# Fitting a nanobody to the helices and loop of Tai4

The site on Tai4, a type VI secretion system amidase immunity protein from Burkholderiales, posed a mixed chemical problem. Its helices set hydrophobic side chains beside acidic ones, and a neighbouring loop carried both charges. A binder had to cover nonpolar surface without stranding polar groups away from water.

Target sequence: MTPNLSTPRGPRTCPAWAARLLLPLAGLAGVPAQANDFPTLERVLYVQECMREHPGSNFEMVSKCACAQEAIASEMRFEDYSAIHALFNANTIGGERGAYIRDNESLQVQIRRYREVQTRAKRACFVIR

Starting nanobody, 124 residues: QVQLVESGGGLVQAGGSLKVSCAASGRTSRILITAWFRQAPGKEREFVSGIVVFDILHYADSVKGRFTISRDNTKNTVSLQMDSLKPEDTAVYYCAATLKVPEYVSRPEDYAYWGQGTQVTVSS

In silico complex, binder last:
Amino acid sequence: MTPNLSTPRGPRTCPAWAARLLLPLAGLAGVPAQANDFPTLERVLYVQECMREHPGSNFEMVSKCACAQEAIASEMRFEDYSAIHALFNANTIGGERGAYIRDNESLQVQIRRYREVQTRAKRACFVIR
Amino acid sequence: QVQLVESGGGLVQAGGSLKVSCAASGRTSRILITAWFRQAPGKEREFVSGIVVFDILHYADSVKGRFTISRDNTKNTVSLQMDSLKPEDTAVYYCAATLKVPEYVSRPEDYAYWGQGTQVTVSS
């Protein structure tokens, strides 16, 4: 009689209830780090801009800036990124020009959010310290 | 480089409705503001409506409450729904876009890209 040989094999079988529990958990695991919906061209343009802003060795900075692009895409849909990026590119005008943007509280909230997301992504990816 | 193409103009009776659309192509991800201007015969081009990123909407007083601007980013299209049309609304309607912050939304000189225009005629 060898009762010890059968005990380790019991935990290997998955009962039907485990399959049901795994399905809900698999559905929940499909949440949040939103799939990167950036078009390929826009991913490349992000990395080029990031490398221009943060000079370093080519291989090092391509890798770090690609990491940052993925991190941003996990927090923002491309549609939202595109809108705020257009606003940032336009926000270089001083003086009286652009007062209706500078004075718009809702736009300034979006500008602050974008800056926070960028800084967090770049720190996480070692683009900045 | 952005190209703009208007469509949807035509003839309509006073009190009727019409929708004009502006399709953008080229490097459209950098567009800050898309706006509608109109020009009636013998008059200067005037601002009608504009849409800023994050759907911040602007309307001329003469169209407020009657016209609705909207954007479909999946089609790169900005539309102007025109309701309760009056003969005074008869004009060529132009779509315009800018990548830079204009001094004010209604300033046509600050818009770098323009469509060819679409005629809207409102009969009495």

All structures and binding effects described here were predicted by computation, and none was measured. A script chose the mutations, and each mutant was built on and compared with the incumbent, the best design at that point. Numbering runs sequentially along each chain and follows no antibody scheme.

## V53Y/V105I

The starting nanobody had no reliable placement on Tai4, so neither V53 in CDR2 nor V105 in CDR3 had assignable contacts. The mutant was predicted to bind better and became the incumbent. Y53 lay against target E79, D80 and A83, hydrogen bonding to the backbone of both acids and to the D80 side chain, while I105 rested on target Y100. Either larger side chain could have helped to settle the complex.

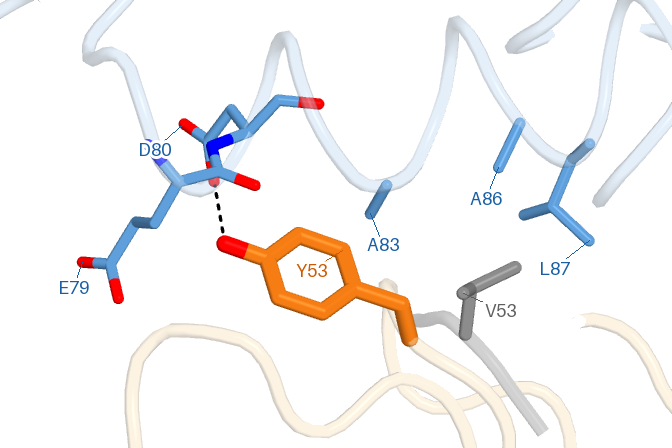
V53Y near target E79, D80 and A83, with the old side chain gray, the new one orange and target residues blue. Each close-up shows one of several predicted models, with close polar atoms joined by dashes; only those that persist from model to model count as bonds in the text.

## V52N/I56L

In CDR2, V52 touched target L87, and I56 met target N104, S106 and L107. The modelled interaction got weaker, and the nanobody lost its defined position. A polar amide beside leucine may have been unfavorable, or the altered branching at 56 may have spoiled the fit.

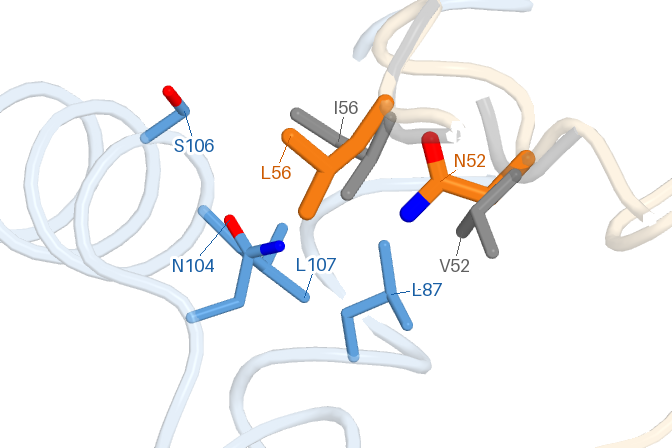
V52N/I56L overlaid on the incumbent's pose, with target L87, N104, S106 and L107.

## Y53L

Leucine replaced the tyrosine that bonded to target E79 and D80 and covered A83. The predicted effect was strongly negative. No dependable complex emerged, suggesting that hydrophobic bulk could not substitute for a ring and hydroxyl at this acidic patch.

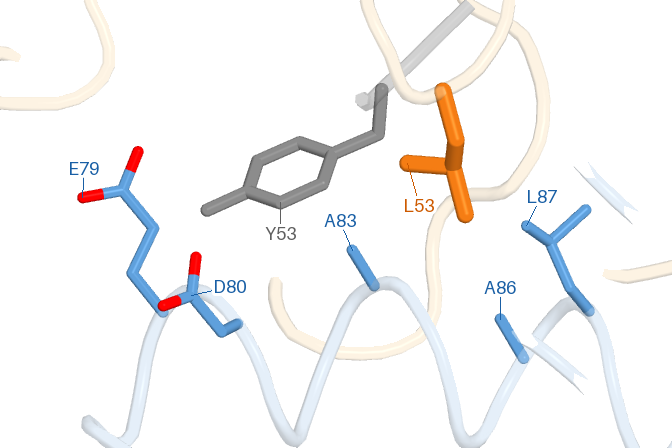
Y53L beside target E79, D80 and A83.

## E103D

CDR3 residue E103, which lay against target R97, was shortened by one methylene. By the model, the mutant was more likely to bind, and it was carried forward. D103 kept the packing and added a salt bridge to R97 and a backbone-to-backbone hydrogen bond with target G98, although binder Y53 stopped packing against target E79. The shorter side chain probably let the two loops fit more closely.

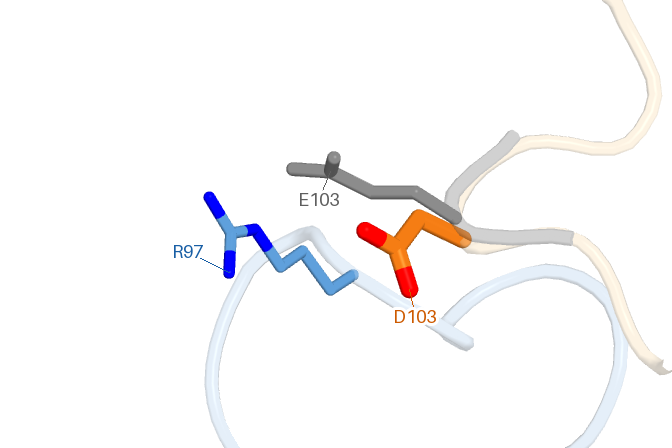
E103D beside target R97.

## V52P/Y104R

Binder V52 contacted target L87, while binder Y104 lay along target E96 and R97. This pair was predicted to bind far worse, with no settled arrangement. Proline could have distorted CDR2, and arginine could have been repelled by R97.

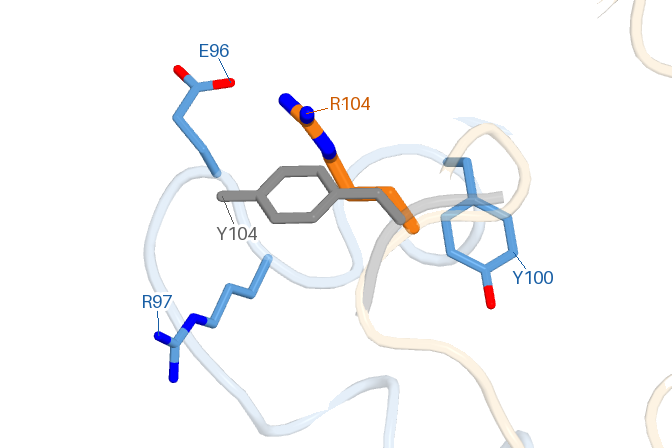
Y104R superposed on the incumbent's pose, near target E96, R97 and Y100.

## S29N/L32E

In CDR1, S29 touched target E79, and L32 covered target A83 and L87. The modelled interaction became much weaker, leaving no trustworthy contacts to inspect. Burying a carboxylate against nonpolar side chains was a plausible cost, though S29N may have contributed.

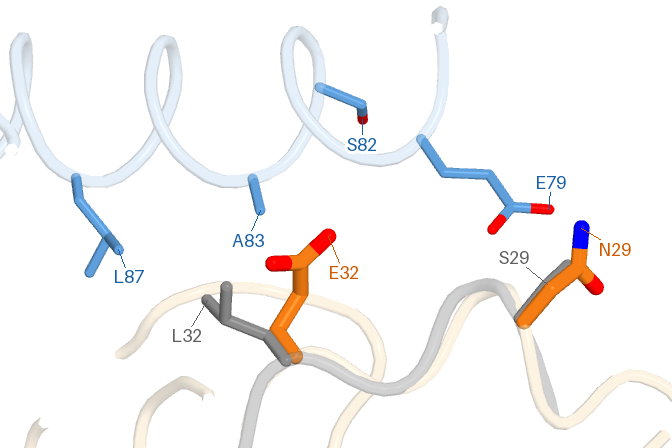
S29N/L32E laid onto the incumbent's pose, with target E79, A83 and L87.

## L32F/I105L

Both mutations kept hydrophobic character, at L32 against target A83 and L87 and at I105 against target Y100. The model made this mutant far less likely to bind and could not place it reliably. Shape apparently mattered at one or both positions, since phenylalanine added bulk and leucine moved a branch point.

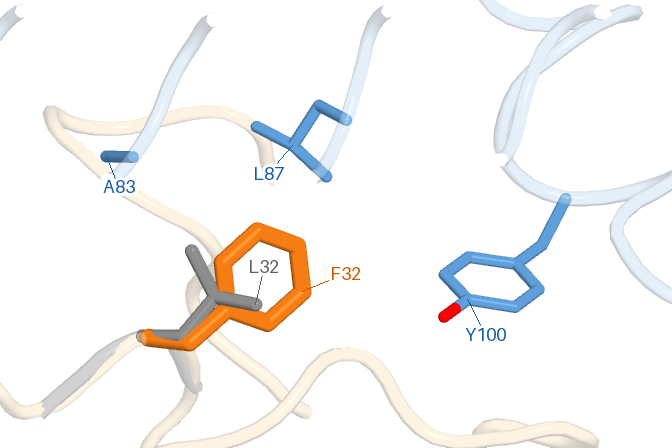
L32F overlaid on the incumbent's pose, near target A83, L87 and Y100.

## R30Y/F54H

Binder R30 leaned on target F78, and binder F54 on target I84 and Q110. A large negative effect was predicted, and the binding geometry became uncertain. The smaller, more polar histidine may have covered I84 poorly, or losing arginine's charge near an acidic helix may have hurt.

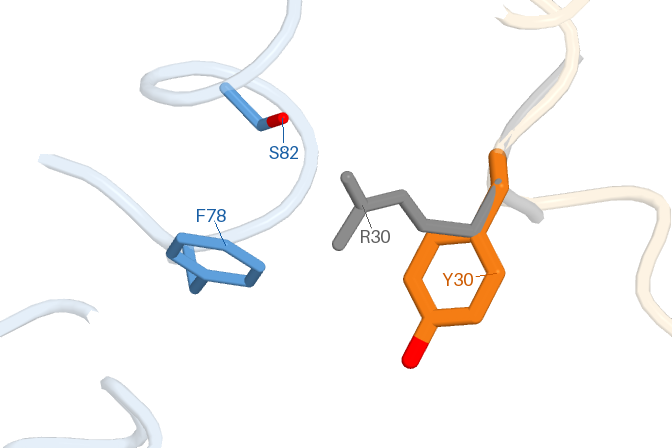
R30Y superposed on the incumbent's pose, with target F78 and S82.

## Y53F/D103S

These mutations removed the hydroxyl of Y53, which bonded to target D80, and the charge of D103, which paired with target R97. The mutant was predicted to bind much worse. It had no well-defined interface, possibly because it gave up polar links in two loops at once, but their separate costs were unresolved.

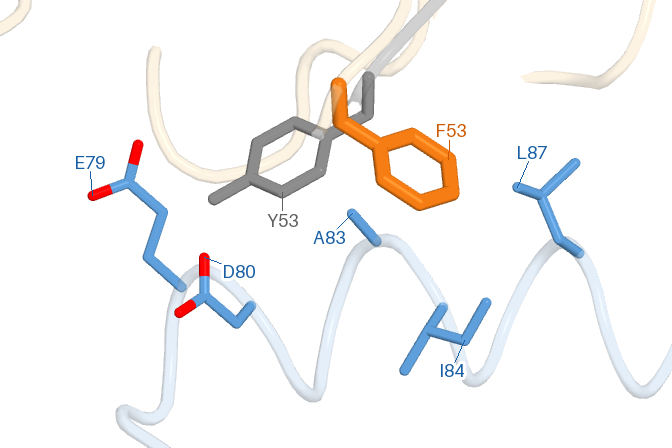
Y53F near target E79, D80, A83 and I84.

## Y53R/P102G

Binder Y53 engaged target D80 and A83, while P102 held target Y100 through packing and a backbone hydrogen bond. The modelled interaction weakened sharply, and no clear pose remained. Arginine might have complemented D80 in charge, but it lacked the ring's shape, and glycine probably loosened CDR3.

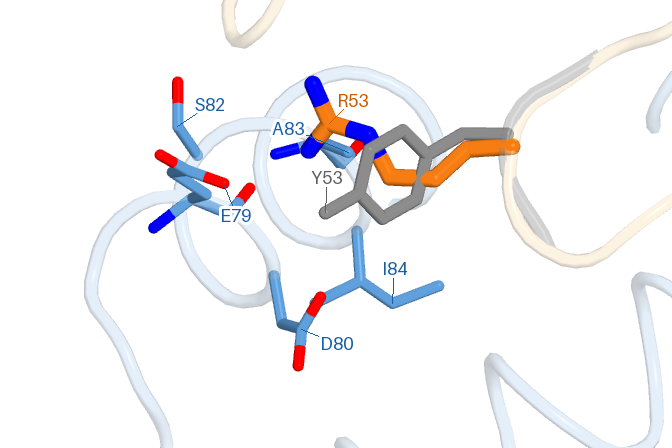
Y53R laid onto the incumbent's pose, near target E79, D80 and A83.

## Y104F/I105F

Phenylalanine replaced both Y104, which lay on target E96 and R97, and I105, which touched target Y100. Binding became far less likely, by the model. With the nanobody's position unresolved, no contacts distinguished loss of the hydroxyl from crowding at 105.

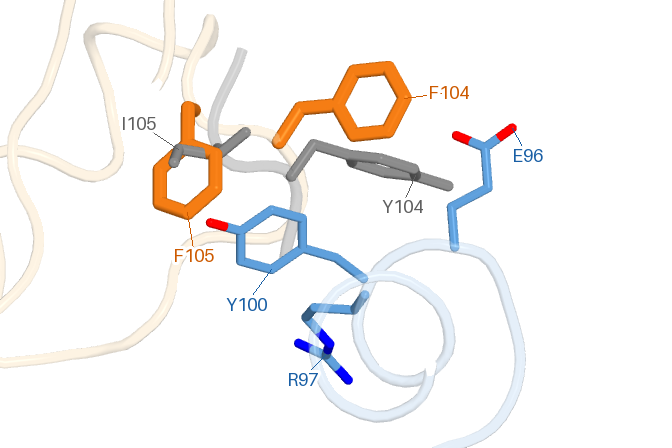
Y104F/I105F beside target E96, R97 and Y100.

## L32I/H58Y

Binder L32 sat on target A83 and L87, and H58 in CDR2 touched target Y100. The predicted effect was strongly positive, making this mutant the incumbent. Y58 packed against target Y100 and N104 and hydrogen bonded to the Y100 backbone and to N104, whereas I32 retained only A83. Tyrosine's longer reach offered a likely explanation, although neither mutation was tested alone.

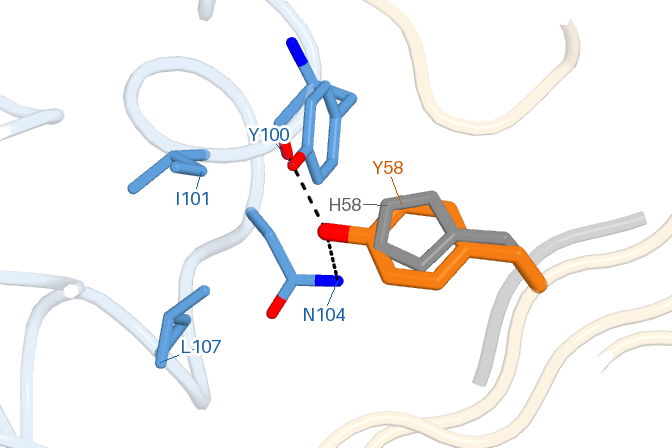
H58Y among target Y100, I101, N104 and L107.

## S29T/Y53N

Binder S29 touched target E79, while Y53 bonded to target D80 and covered both it and A83. The mutant was predicted to bind worse. T29 kept the E79 contact, and N53 kept A83 but exchanged D80 for a hydrogen bond to target Q110. Binder F54 shifted from target I84 and Q110 to E79. A new salt bridge from binder R30 to target E42, and packing of binder I32 on target L87, apparently did not repay those losses.

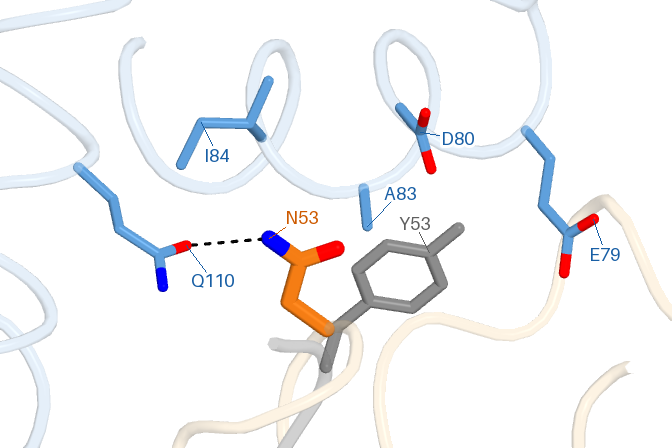
Y53N near target D80, A83, I84 and Q110.

## P102F

Binder P102 nestled against target Y100 and bonded to it through the proline's backbone. With phenylalanine there, the modelled interaction got far weaker, and no reliable docking remained. The loop probably needed proline's constrained backbone, its compact size, or both.

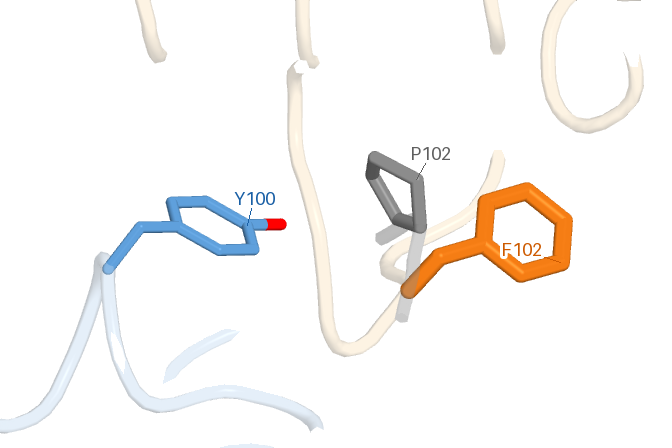
P102F overlaid on the incumbent's pose, beside target Y100.

## D103Y/I105D

Binder D103 linked to target R97 and G98, and I105 rested on target Y100. By the model, this mutant was much less likely to bind and lacked a definite orientation. Aspartate at 105 would have put charge against an aromatic ring, while tyrosine at 103 may have crowded the target loop.

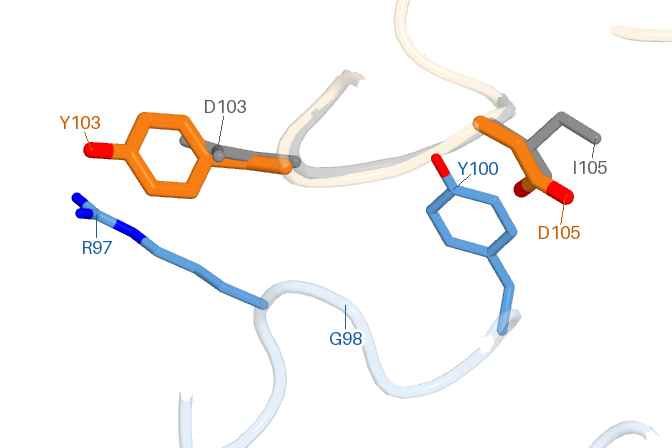
D103Y/I105D superposed on the incumbent's pose, with target R97, G98 and Y100.

## D103G

Glycine removed the side chain that packed and paired with target R97. Predicted binding was essentially unchanged, and the incumbent kept D103. G103 preserved only the backbone hydrogen bond to target G98. The salt bridge thus appeared dispensable in this background, and the earlier gain from E103D may have owed more to backbone fit than to charge pairing.

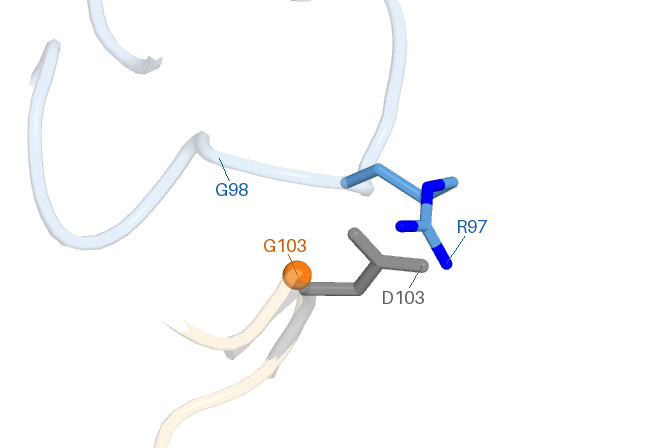
D103G beside target R97 and G98.

## Y53V

This mutation restored the starting valine where tyrosine covered target D80 and A83 and bonded to the side chain and backbone of D80. The predicted effect was negative. V53 reached only A83, supporting a role for the D80 contacts. The complex stayed defined, unlike with Y53L, perhaps because L32I/H58Y now helped to hold it.

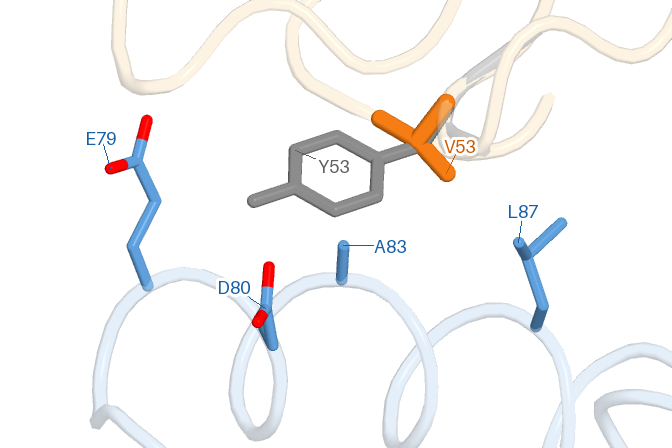
Y53V near target E79, D80, A83 and L87.

## L99R/Y104F

Binder L99 had no persistent partner on Tai4, while Y104 lay along target E96 and R97. The modelled interaction stayed about level, so the incumbent remained. R99 likewise found no steady partner, and F104 kept both contacts. Elsewhere, binder R30 gained target E42 and F78 and I32 gained L87, while binder S29 lost target E79, and binder I33 and P102 stopped packing on target Y100. The hydroxyl at 104 seemed unnecessary, casting suspicion on I105F in the earlier pair, although the backgrounds differed.

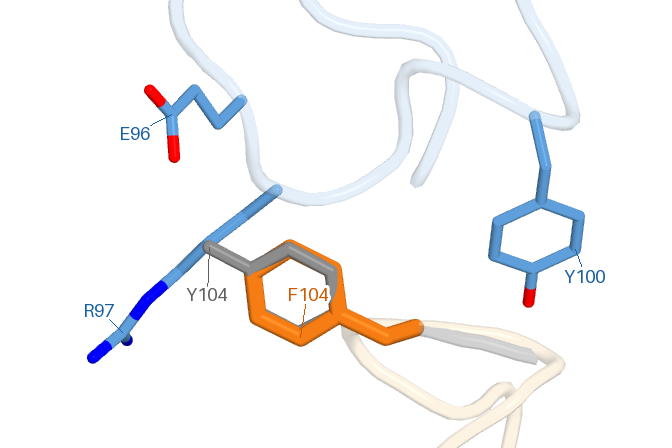
Y104F beside target E96, R97 and Y100.

## The final design: L32I/V53Y/H58Y/E103D/V105I

The best design overall carried these five mutations. It had a confidently modelled interface and was predicted to bind far better than the start.

Final sequence: QVQLVESGGGLVQAGGSLKVSCAASGRTSRIIITAWFRQAPGKEREFVSGIVYFDILYYADSVKGRFTISRDNTKNTVSLQMDSLKPEDTAVYYCAATLKVPDYISRPEDYAYWGQGTQVTVSS

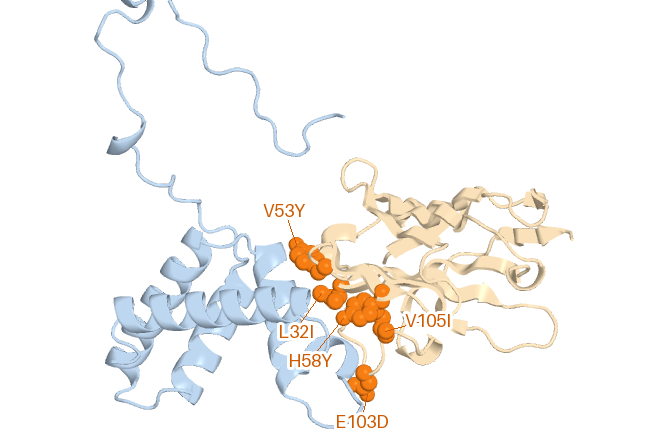
The whole final complex, with Tai4 pale blue, the nanobody pale orange and side chains that differ from the start as orange spheres.

## What Tai4 wanted from a binder

The predictions favored tyrosines that could both pack and hydrogen bond: Y53 at target D80 and A83, and Y58 at target Y100 and N104. Single mutations supported Y53, whereas Y58 arrived together with I32. Binder I33, P102 and I105 completed the nonpolar surroundings of target Y100.

Along the helices, the favored design used hydrophobic side chains: I32 on target A83, V52 on L87, F54 on D80, I84 and Q110, I56 on S106 and L107, and the unvaried V101 on A86, L87 and A90. At the target loop, the predictions accepted aspartate or glycine at binder 103, each with a backbone bond to G98, and an aromatic ring at binder 104 against E96 and R97.

The clearest things to avoid were aliphatic replacements for Y53 and a bulky ring in place of P102. Paired mutations also argued, less directly, against adding charge or polarity at binder 32, 52, 54 and 105, and against enlarging 32 or 105 to phenylalanine.